The target is huntingtin from Cacopsylla melanoneura, possibly a single domain of it, and the binder is an antibody Fv.

Target sequence: MASLDKLVKSLESLNFLQTKSNQDETSVRRKEKISLCSTVTEMICSPNMKAAPNYSDVLTFAIESLLRMCNDNDSNVQMTADECLNKVIKAVVDRNIQKVLYELFKCPYF

Starting design: VH: QVQLVQSGAEVKKPGASVKVSCKASGYTFDDYRDVWVRQAPGQGLEWMGDLKPKVSGIFYSENFKGRVTMTRDTSTSTVYMELSSLRSEDTAVYYCARSDYSTLAISHWGQGTLVTVSS VL: DIQMTQSPSSLSASVGDRVTITCQASQDIYRYLSWYQQKPGKAPKLLIYYANRLEDGVPSRFSGSGSGQDYTLTISSLQPEDFATYYCLQNDDLPYTFGQGTKLEIK

Here is the predicted structure of the unmutated complex.
Amino acid sequence: MASLDKLVKSLESLNFLQTKSNQDETSVRRKEKISLCSTVTEMICSPNMKAAPNYSDVLTFAIESLLRMCNDNDSNVQMTADECLNKVIKAVVDRNIQKVLYELFKCPYF
Amino acid sequence: QVQLVQSGAEVKKPGASVKVSCKASGYTFDDYRDVWVRQAPGQGLEWMGDLKPKVSGIFYSENFKGRVTMTRDTSTSTVYMELSSLRSEDTAVYYCARSDYSTLAISHWGQGTLVTVSS
Amino acid sequence: DIQMTQSPSSLSASVGDRVTITCQASQDIYRYLSWYQQKPGKAPKLLIYYANRLEDGVPSRFSGSGSGQDYTLTISSLQPEDFATYYCLQNDDLPYTFGQGTKLEIK
């Protein structure tokens, strides 16, 4: 499915850029990270994505990825990731509260 | 050390199925994508599909129209690719491979498994 | 589907030559492109990922460049062990697609 693979690819790219940011830090990297956070958030919150059979696992990956970006070295990336994470939590908390709470307390940054 | 060790060569008749195994070692099996790529004799590389354990996702090439099934056994660190309704044009070397977060590319490849489909 | 067109299909060169191989994508692939080397009877080997990053253990004579739709693999000084077939792969959008390959032969 095109939208699911795009979401998963965006999440993989976010994690890739976090892993390699120390080698090629530029304003382009900051902009790319911020754009990916926003794109992931829009897609994970969309009605079509919420209906996907593996949404729970994709949501877990998205929350983990955004949490990791909240600890990026760049303060603009940190701030965007926090805003995106709050949007995701608000969008899913009424249906997925146990999953969301589990992921938030599972992350080593908490 | 990362290793991907595939099952041995197979000879099949048209209409049969083949199941190729790929034993992974030297890394945390569930942290990476499993990729299958094939190569017909004298031809280029063809992506067949990915297993993405992180999201419980399996992504197949449309070229196989549901003839391909990819599965994982976490307890044995083994991936499987099964291709059904074999045709002579399915004669190829089948590679299992691993795609990494650190490269977003196919960083490690098995040795390949030759599948020959002939009458 | 994103089509990947490699140029040239084959190339003859001498040891010490600078060799350039190109891949053109049918749409922007945002540098999600990797390069592989394959010798006869062997599995492909990753050389370059994310358009211009060198895989660990790959000689520095290999380099990659490009963005958008146009990407290049360069071997700055060809060595005898570099005679092989080279493939690009886009992994921006499914289905992931390889170029048709470039066979590099000794002159």

Binder residues carry the prefix H: (heavy chain) or L: (light chain) and are numbered sequentially along each chain, not by an antibody scheme. Unprefixed residues belong to the target. All structures and binding outcomes here are computed predictions, not measurements.

The starting design lies across a largely helical surface. CDR-H3 and the light chain follow the helix bearing Asp5, Lys9, Glu12, Ser13 and Phe16, while CDR-H2 also reaches a second helix bearing Asp57, Val58, Phe61 and Glu64. Each round alters the working design, the best so far, and is judged against it. Substitutions carry forward only when they improve on it.

Problem 1. How does H:S102M/L:Y49F, in CDR-H3 and the light framework, affect the design?

Solution. Computed binding goes down sharply, and no reliable pose emerges. H:Ser102 only grazes Phe16 and Lys20, whereas L:Tyr49 rests on Phe16 and hydrogen-bonds to Lys20. Phenylalanine lacks the hydroxyl for that bond, though the longer methionine could also be responsible.

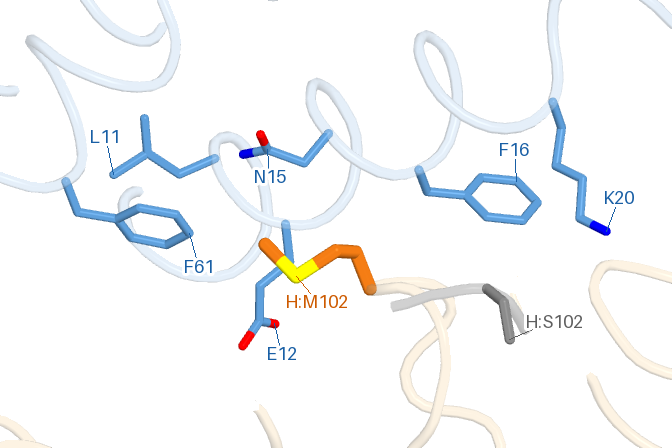
H:S102M overlaid on the earlier pose near Phe16 and Lys20, with the old side chain gray, the new one orange and target residues blue. Throughout, dashed lines are the polar contacts of just the one model drawn; some don't hold up in repeat predictions, and the text doesn't count them.

Problem 2. What follows from L:Y49W/L:Y50D, at the start of CDR-L2?

Solution. The variant is a much poorer predicted binder, with no trustworthy placement. Both tyrosines lie against Phe16, and L:Tyr50 hydrogen-bonds to Glu32. Aspartate would remove a ring and bring negative charge toward that glutamate, while tryptophan may fit poorly beside Lys20.

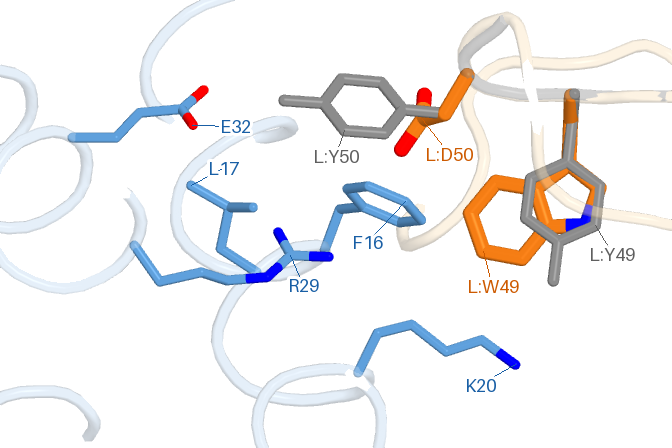
L:Y49W/L:Y50D overlaid on the earlier pose near Phe16, Lys20 and Glu32.

Problem 3. How does H:S56D/L:Y32K, in CDR-H2 and CDR-L1, fare?

Solution. It is predicted to be severely damaging, leaving the pose uncertain. H:Ser56 hydrogen-bonds to Asp57, and L:Tyr32 lies along Lys9 and Ser13, hydrogen-bonding to the latter. Each replacement would face a like charge, so repulsion is plausible at either site.

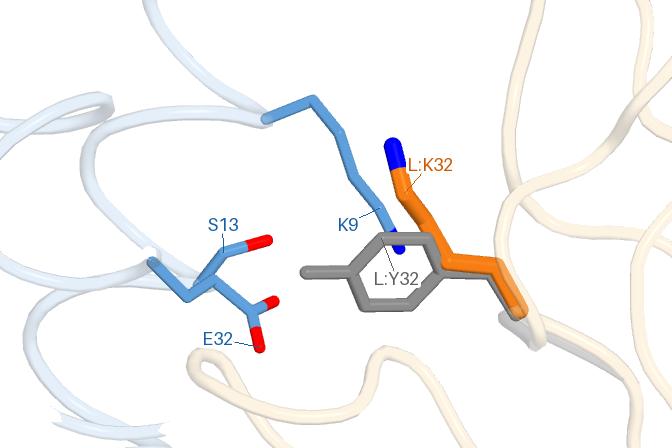
L:Y32K overlaid on the earlier pose near Lys9 and Ser13.

Problem 4. What does H:F59L do in CDR-H2?

Solution. Computed binding falls steeply, and the Fv cannot be placed with confidence. H:Phe59 sits against Asp5. Leucine is also hydrophobic, but its smaller, branched shape probably cannot replace the flat ring.

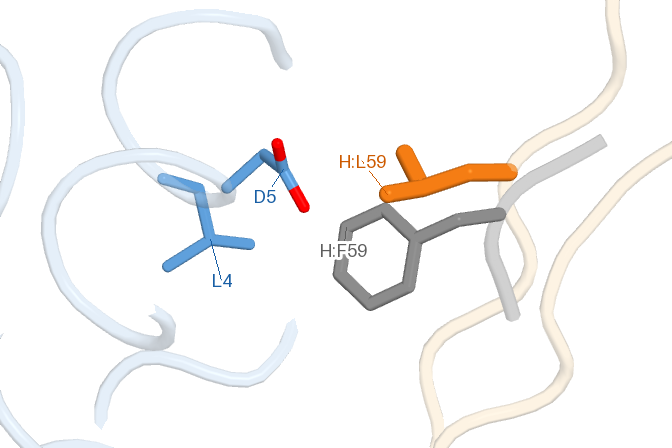
H:F59L beside Leu4 and Asp5.

Problem 5. What is the effect of H:R33K in CDR-H1?

Solution. A far weaker binder is expected, without a dependable pose. H:Arg33 leans on Glu12 and forms a salt bridge with it. Lysine keeps the charge, which suggests that arginine's reach and broad hydrogen-bonding head matter too.

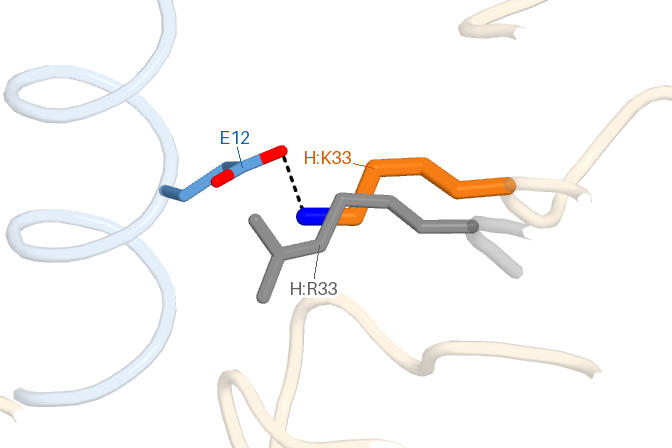
H:R33K beside Glu12.

Problem 6. What happens with H:S102D/L:Y49R?

Solution. The pair is predicted to be damaging. H:Asp102 settles against Phe16, but L:Arg49 makes no lasting contact in place of the tyrosine's hold on Phe16 and Lys20. The pose shifts: H:Arg33 and H:Lys52 gain salt bridges to Asp5, while H:Lys52 loses Glu12 and H:Lys54 loses Glu64. The new pairings apparently fail to compensate.

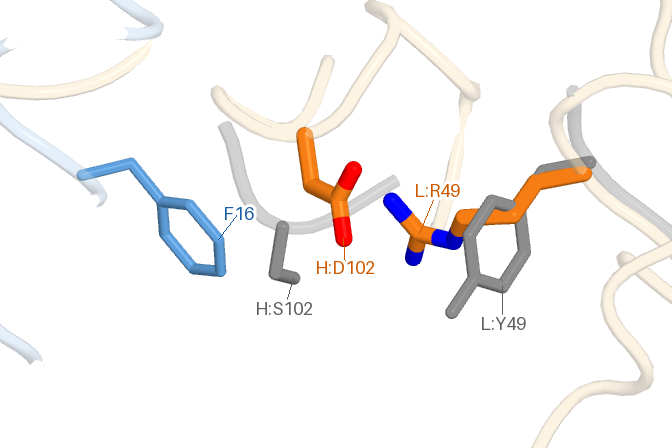
H:S102D/L:Y49R near Phe16, with the old binder overlaid on the new pose.

Problem 7. How does H:V55P/L:L94A, in CDR-H2 and CDR-L3, compare?

Solution. Predicted binding is much poorer, and the pose is unresolved. H:Val55 nestles among Val8, Val58 and Phe61 and makes a backbone hydrogen bond with Asn54. Proline could distort that arrangement, while alanine would shrink the surface L:Leu94 offers Asp5.

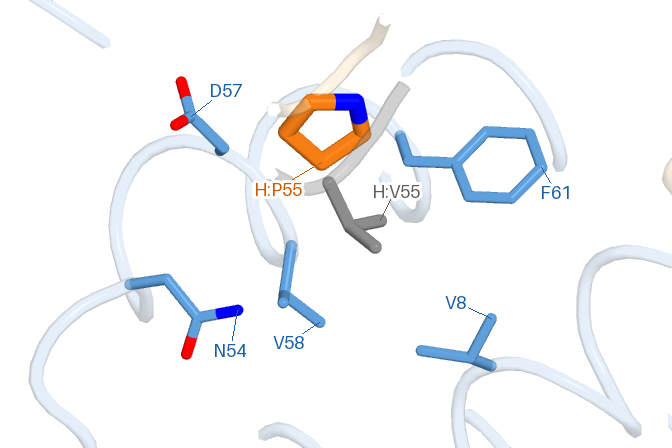
H:V55P overlaid on the earlier pose near Val8, Asn54, Val58 and Phe61.

Problem 8. What comes of L:Y32E/L:Y49N?

Solution. The variant is expected to be a weaker binder and has no reliable pose. Glutamate might attract Lys9 and asparagine might hydrogen-bond to Lys20, but neither offers a ring. Lost aromatic coverage of Lys9, Ser13 and Phe16 is a possible cause.

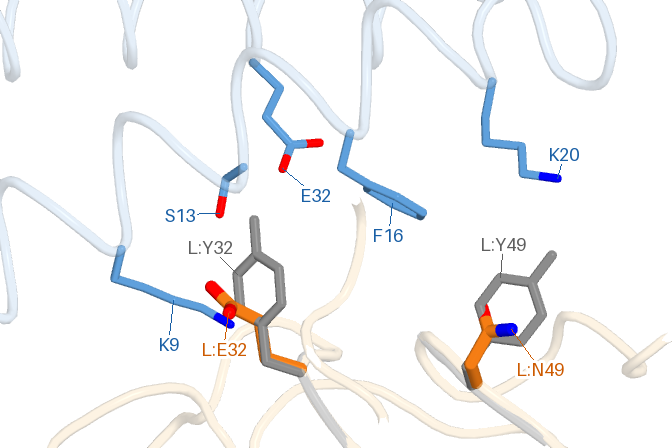
L:Y32E/L:Y49N overlaid on the earlier pose near Lys9, Ser13, Phe16 and Lys20.

Problem 9. How does CDR-H3 respond to H:Y101I/H:S102L?

Solution. Computed binding drops heavily, with no convincing placement. H:Tyr101 rests against Glu12, and H:Ser102 skims Phe16 and Lys20. Branched hydrocarbon side chains may suit this partly polar surface badly, but their effects cannot be separated.

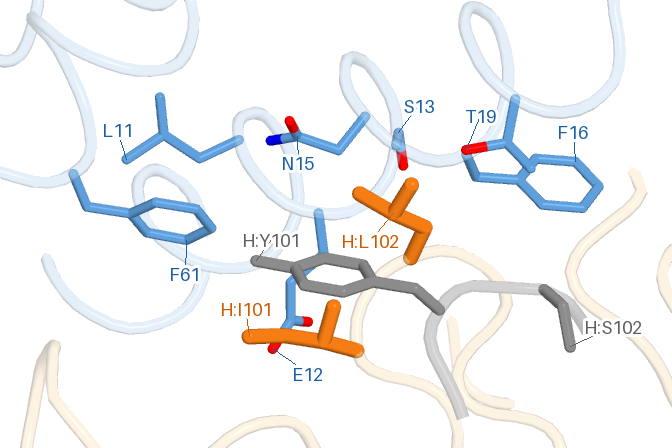
H:Y101I/H:S102L overlaid on the earlier pose near Glu12, Asn15 and Phe16.

Problem 10. What does H:V55F/L:Y50N do to the design?

Solution. It is predicted to be highly damaging, and no clear pose results. Phenylalanine may overfill the space that valine occupies between Val8, Val58 and Phe61. Asparagine, meanwhile, gives up the ring against Phe16 and may fall short of Glu32.

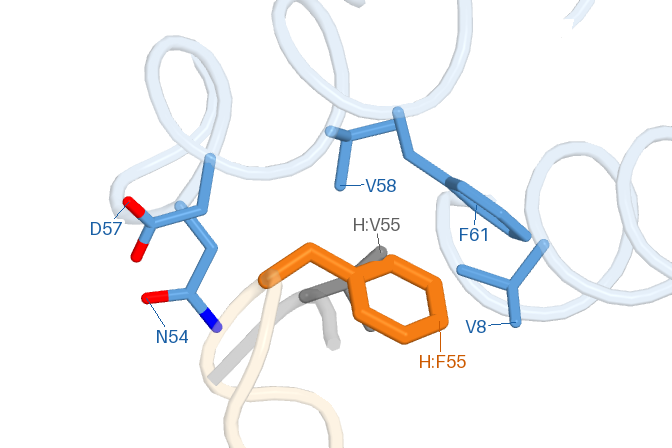
H:V55F among Val8, Val58 and Phe61.

Problem 11. What is the result of L:D93R in CDR-L3?

Solution. This is a far poorer predicted binder, with an uncertain pose. L:Asp93 sits near the like-charged Asp5, so that contact does not explain the loss. Lys6 is also nearby, however, and may favor an acidic neighbor.

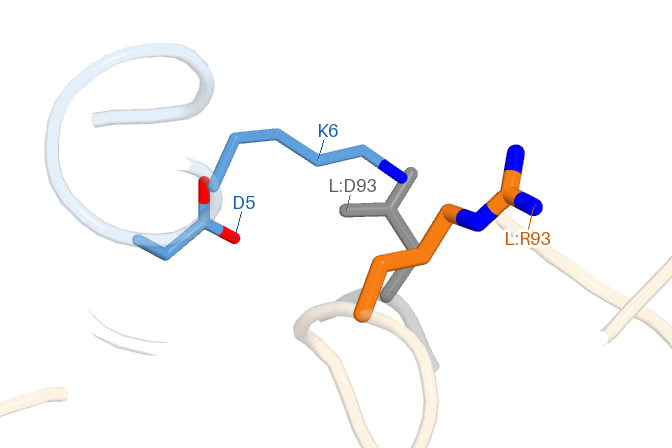
L:D93R overlaid on the earlier pose near Asp5 and Lys6.

Problem 12. How does H:S56I/H:F59Y, within CDR-H2, turn out?

Solution. Computed binding goes down greatly, and the placement is unreliable. Isoleucine cannot reproduce the serine hydroxyl's bond to Asp57. Tyrosine keeps the ring beside Asp5 but adds a hydroxyl that may not fit, so either substitution could be the cause.

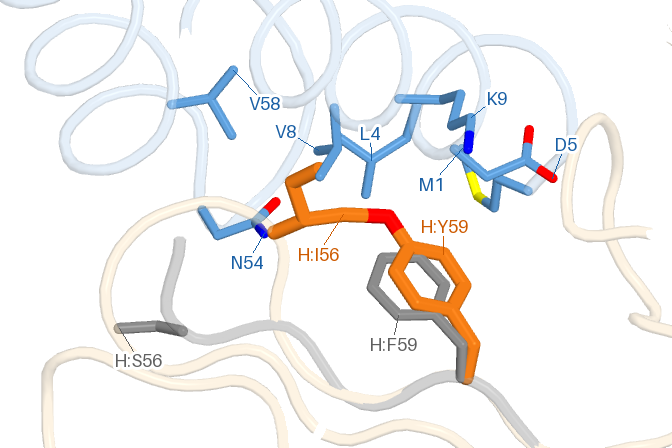
H:S56I/H:F59Y overlaid on the earlier pose near Leu4, Asp5, Asn54 and Val58.

Problem 13. What does H:L104W do in CDR-H3?

Solution. The design is expected to bind much more weakly and lacks a credible pose. H:Leu104 fits against Glu12 and Phe16, on successive helical turns. The large, rigid indole probably crowds that space.

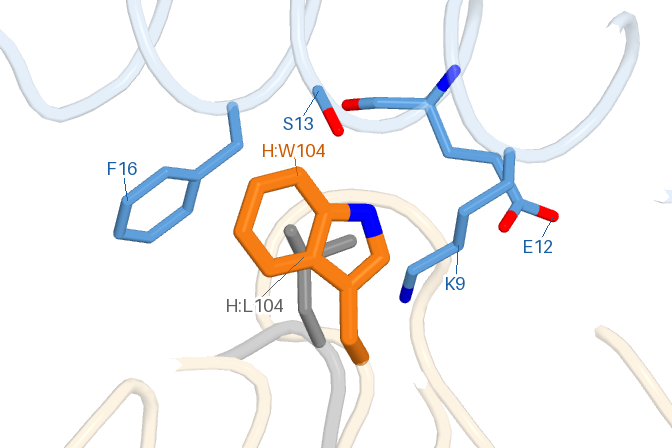
H:L104W beside Glu12, Ser13 and Phe16.

Problem 14. How does H:G57L/L:R53Y, in CDR-H2 and CDR-L2, fare?

Solution. The pair is predicted to be advantageous and enters the working design. H:Gly57 only brushes Asn54, whereas leucine lies against both Asn54 and Leu4. L:Tyr53 removes a positive charge near Arg29 and rests along Lys20. Backbone hydrogen bonds also appear from H:Ser56 to Asn54 and H:Ser102 to Lys20, though H:Lys54 now nears the like-charged Arg68. Added packing and relieved repulsion may both contribute.

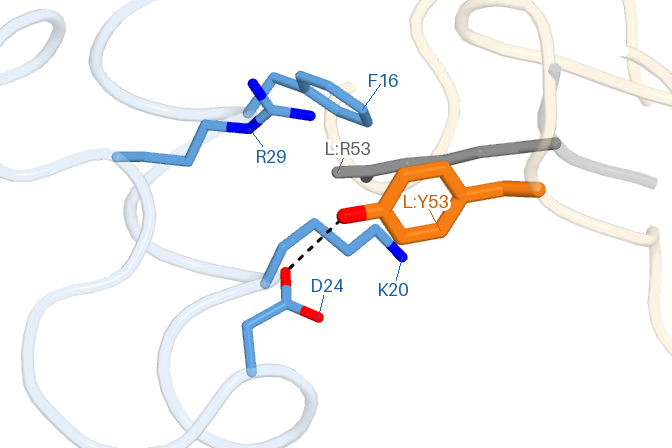
L:R53Y near Phe16, Lys20 and Arg29.

Problem 15. What is the effect of H:K52R in CDR-H2?

Solution. Computed binding goes up, and the arginine is kept. Lysine pairs with Glu12, but arginine forms its salt bridge with Asp5, leaving Glu12 to H:Arg33. Spreading the positive charges this way may be what helps. H:Phe59 also gains Met1 and Leu4, H:Tyr101 reaches Asn15, and H:Lys54 is no longer close to Arg68, although H:Ser102 loses its bond to Lys20.

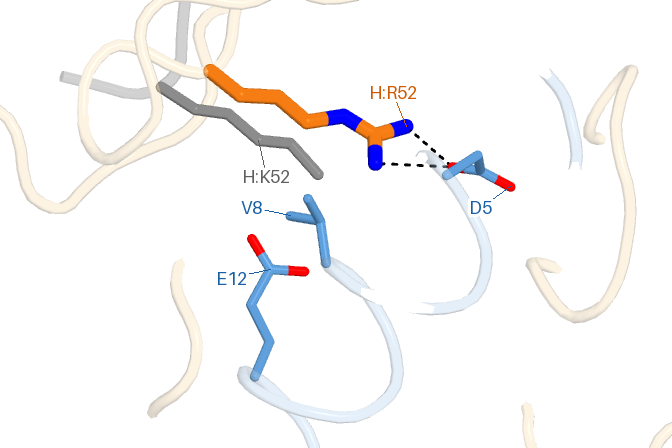
H:K52R near Asp5, Val8 and Glu12.

Problem 16. What follows from H:K54R/L:L94V, in CDR-H2 and CDR-L3?

Solution. The result is a better predicted binder and becomes the working design. Like lysine, H:Arg54 lies against Phe61 and forms a salt bridge with Glu64, and L:Val94 touches Asp5 as leucine does. H:Ser102 regains its backbone bond to Lys20. These largely unchanged contacts explain little, and neither substitution can be credited alone.

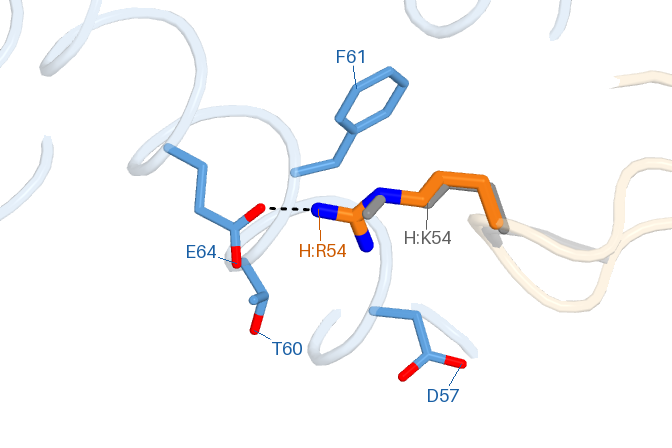
H:K54R beside Phe61 and Glu64.

Problem 17. How does H:S102N/L:V94E, in CDR-H3 and CDR-L3, compare?

Solution. It is expected to be a weaker binder. H:Asn102 keeps the backbone bond to Lys20, while L:Glu94 still touches Asp5 but brings a like charge to it. Lys9 loses its packing with L:Tyr32 and its backbone bond with L:Asp92. Repulsion may unsettle this region, though the asparagine could also contribute.

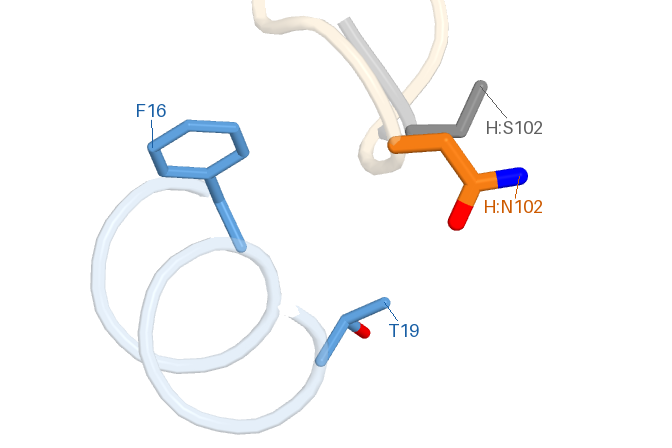
H:S102N near Phe16 and Thr19.

Problem 18. What happens with H:Y101K/L:V94E?

Solution. The pair is predicted to be tolerated, with about the same computed binding, so the working design stands. H:Lys101 trades the tyrosine's contacts with Glu12, Asn15 and Phe61 for Thr19, near the like-charged Arg68. L:Glu94 now scarcely meets Asp5, which may limit repulsion. New contacts from H:Tyr32 to Glu12 and L:Asn91 to Lys9 may offset packing lost at Leu4, Lys9 and Phe16.

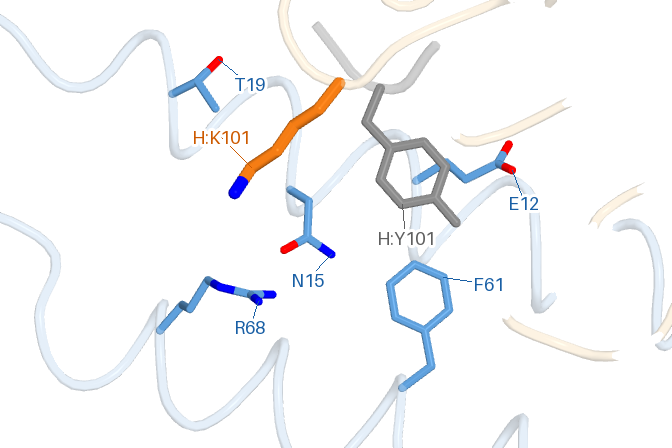
H:Y101K near Glu12, Asn15, Thr19, Phe61 and Arg68.

The best design overall comes from round 16 and carries H:K52R/H:K54R/H:G57L/L:R53Y/L:L94V. It is a far better predicted binder than the start, with a confidently modelled interface.

Final design: VH: QVQLVQSGAEVKKPGASVKVSCKASGYTFDDYRDVWVRQAPGQGLEWMGDLRPRVSLIFYSENFKGRVTMTRDTSTSTVYMELSSLRSEDTAVYYCARSDYSTLAISHWGQGTLVTVSS VL: DIQMTQSPSSLSASVGDRVTITCQASQDIYRYLSWYQQKPGKAPKLLIYYANYLEDGVPSRFSGSGSGQDYTLTISSLQPEDFATYYCLQNDDVPYTFGQGTKLEIK

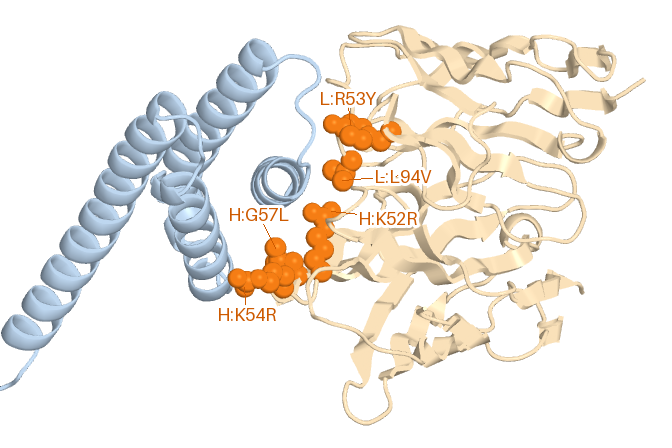
The final complex, with the target pale blue, the binder pale orange and side chains that differ from the start as orange spheres.

For this target, the predictions favor arginines facing its acidic residues: H:Arg33 at Glu12, H:Arg52 at Asp5 and H:Arg54 at Glu64. Nearby hydrophobic surface suits compact H:Val55 among Val8, Val58 and Phe61, H:Leu57 at Leu4, and the H:Phe59 ring over Met1, Leu4 and Asp5. H:Ser56 supplies a small hydrogen-bonding partner for Asp57.

Around Phe16 and Lys20, they favor tyrosines at L:49, L:50 and L:53, with H:Leu104 and a small H:Ser102 alongside. L:Tyr32 covers Lys9 and Ser13, and acidic L:Asp92 pairs with Lys6 and Lys9, with L:Asp93 also against Lys6. H:101 and L:94 appear to allow some variation, depending on the accompanying substitution.

The clearest things to avoid, each tested alone, are lysine at H:33, leucine at H:59, tryptophan at H:104 and arginine at L:93. Paired substitutions also argue, less directly, against replacing H:Val55, H:Ser56 or the tyrosines at L:32, L:49 and L:50, and against enlarging H:Ser102.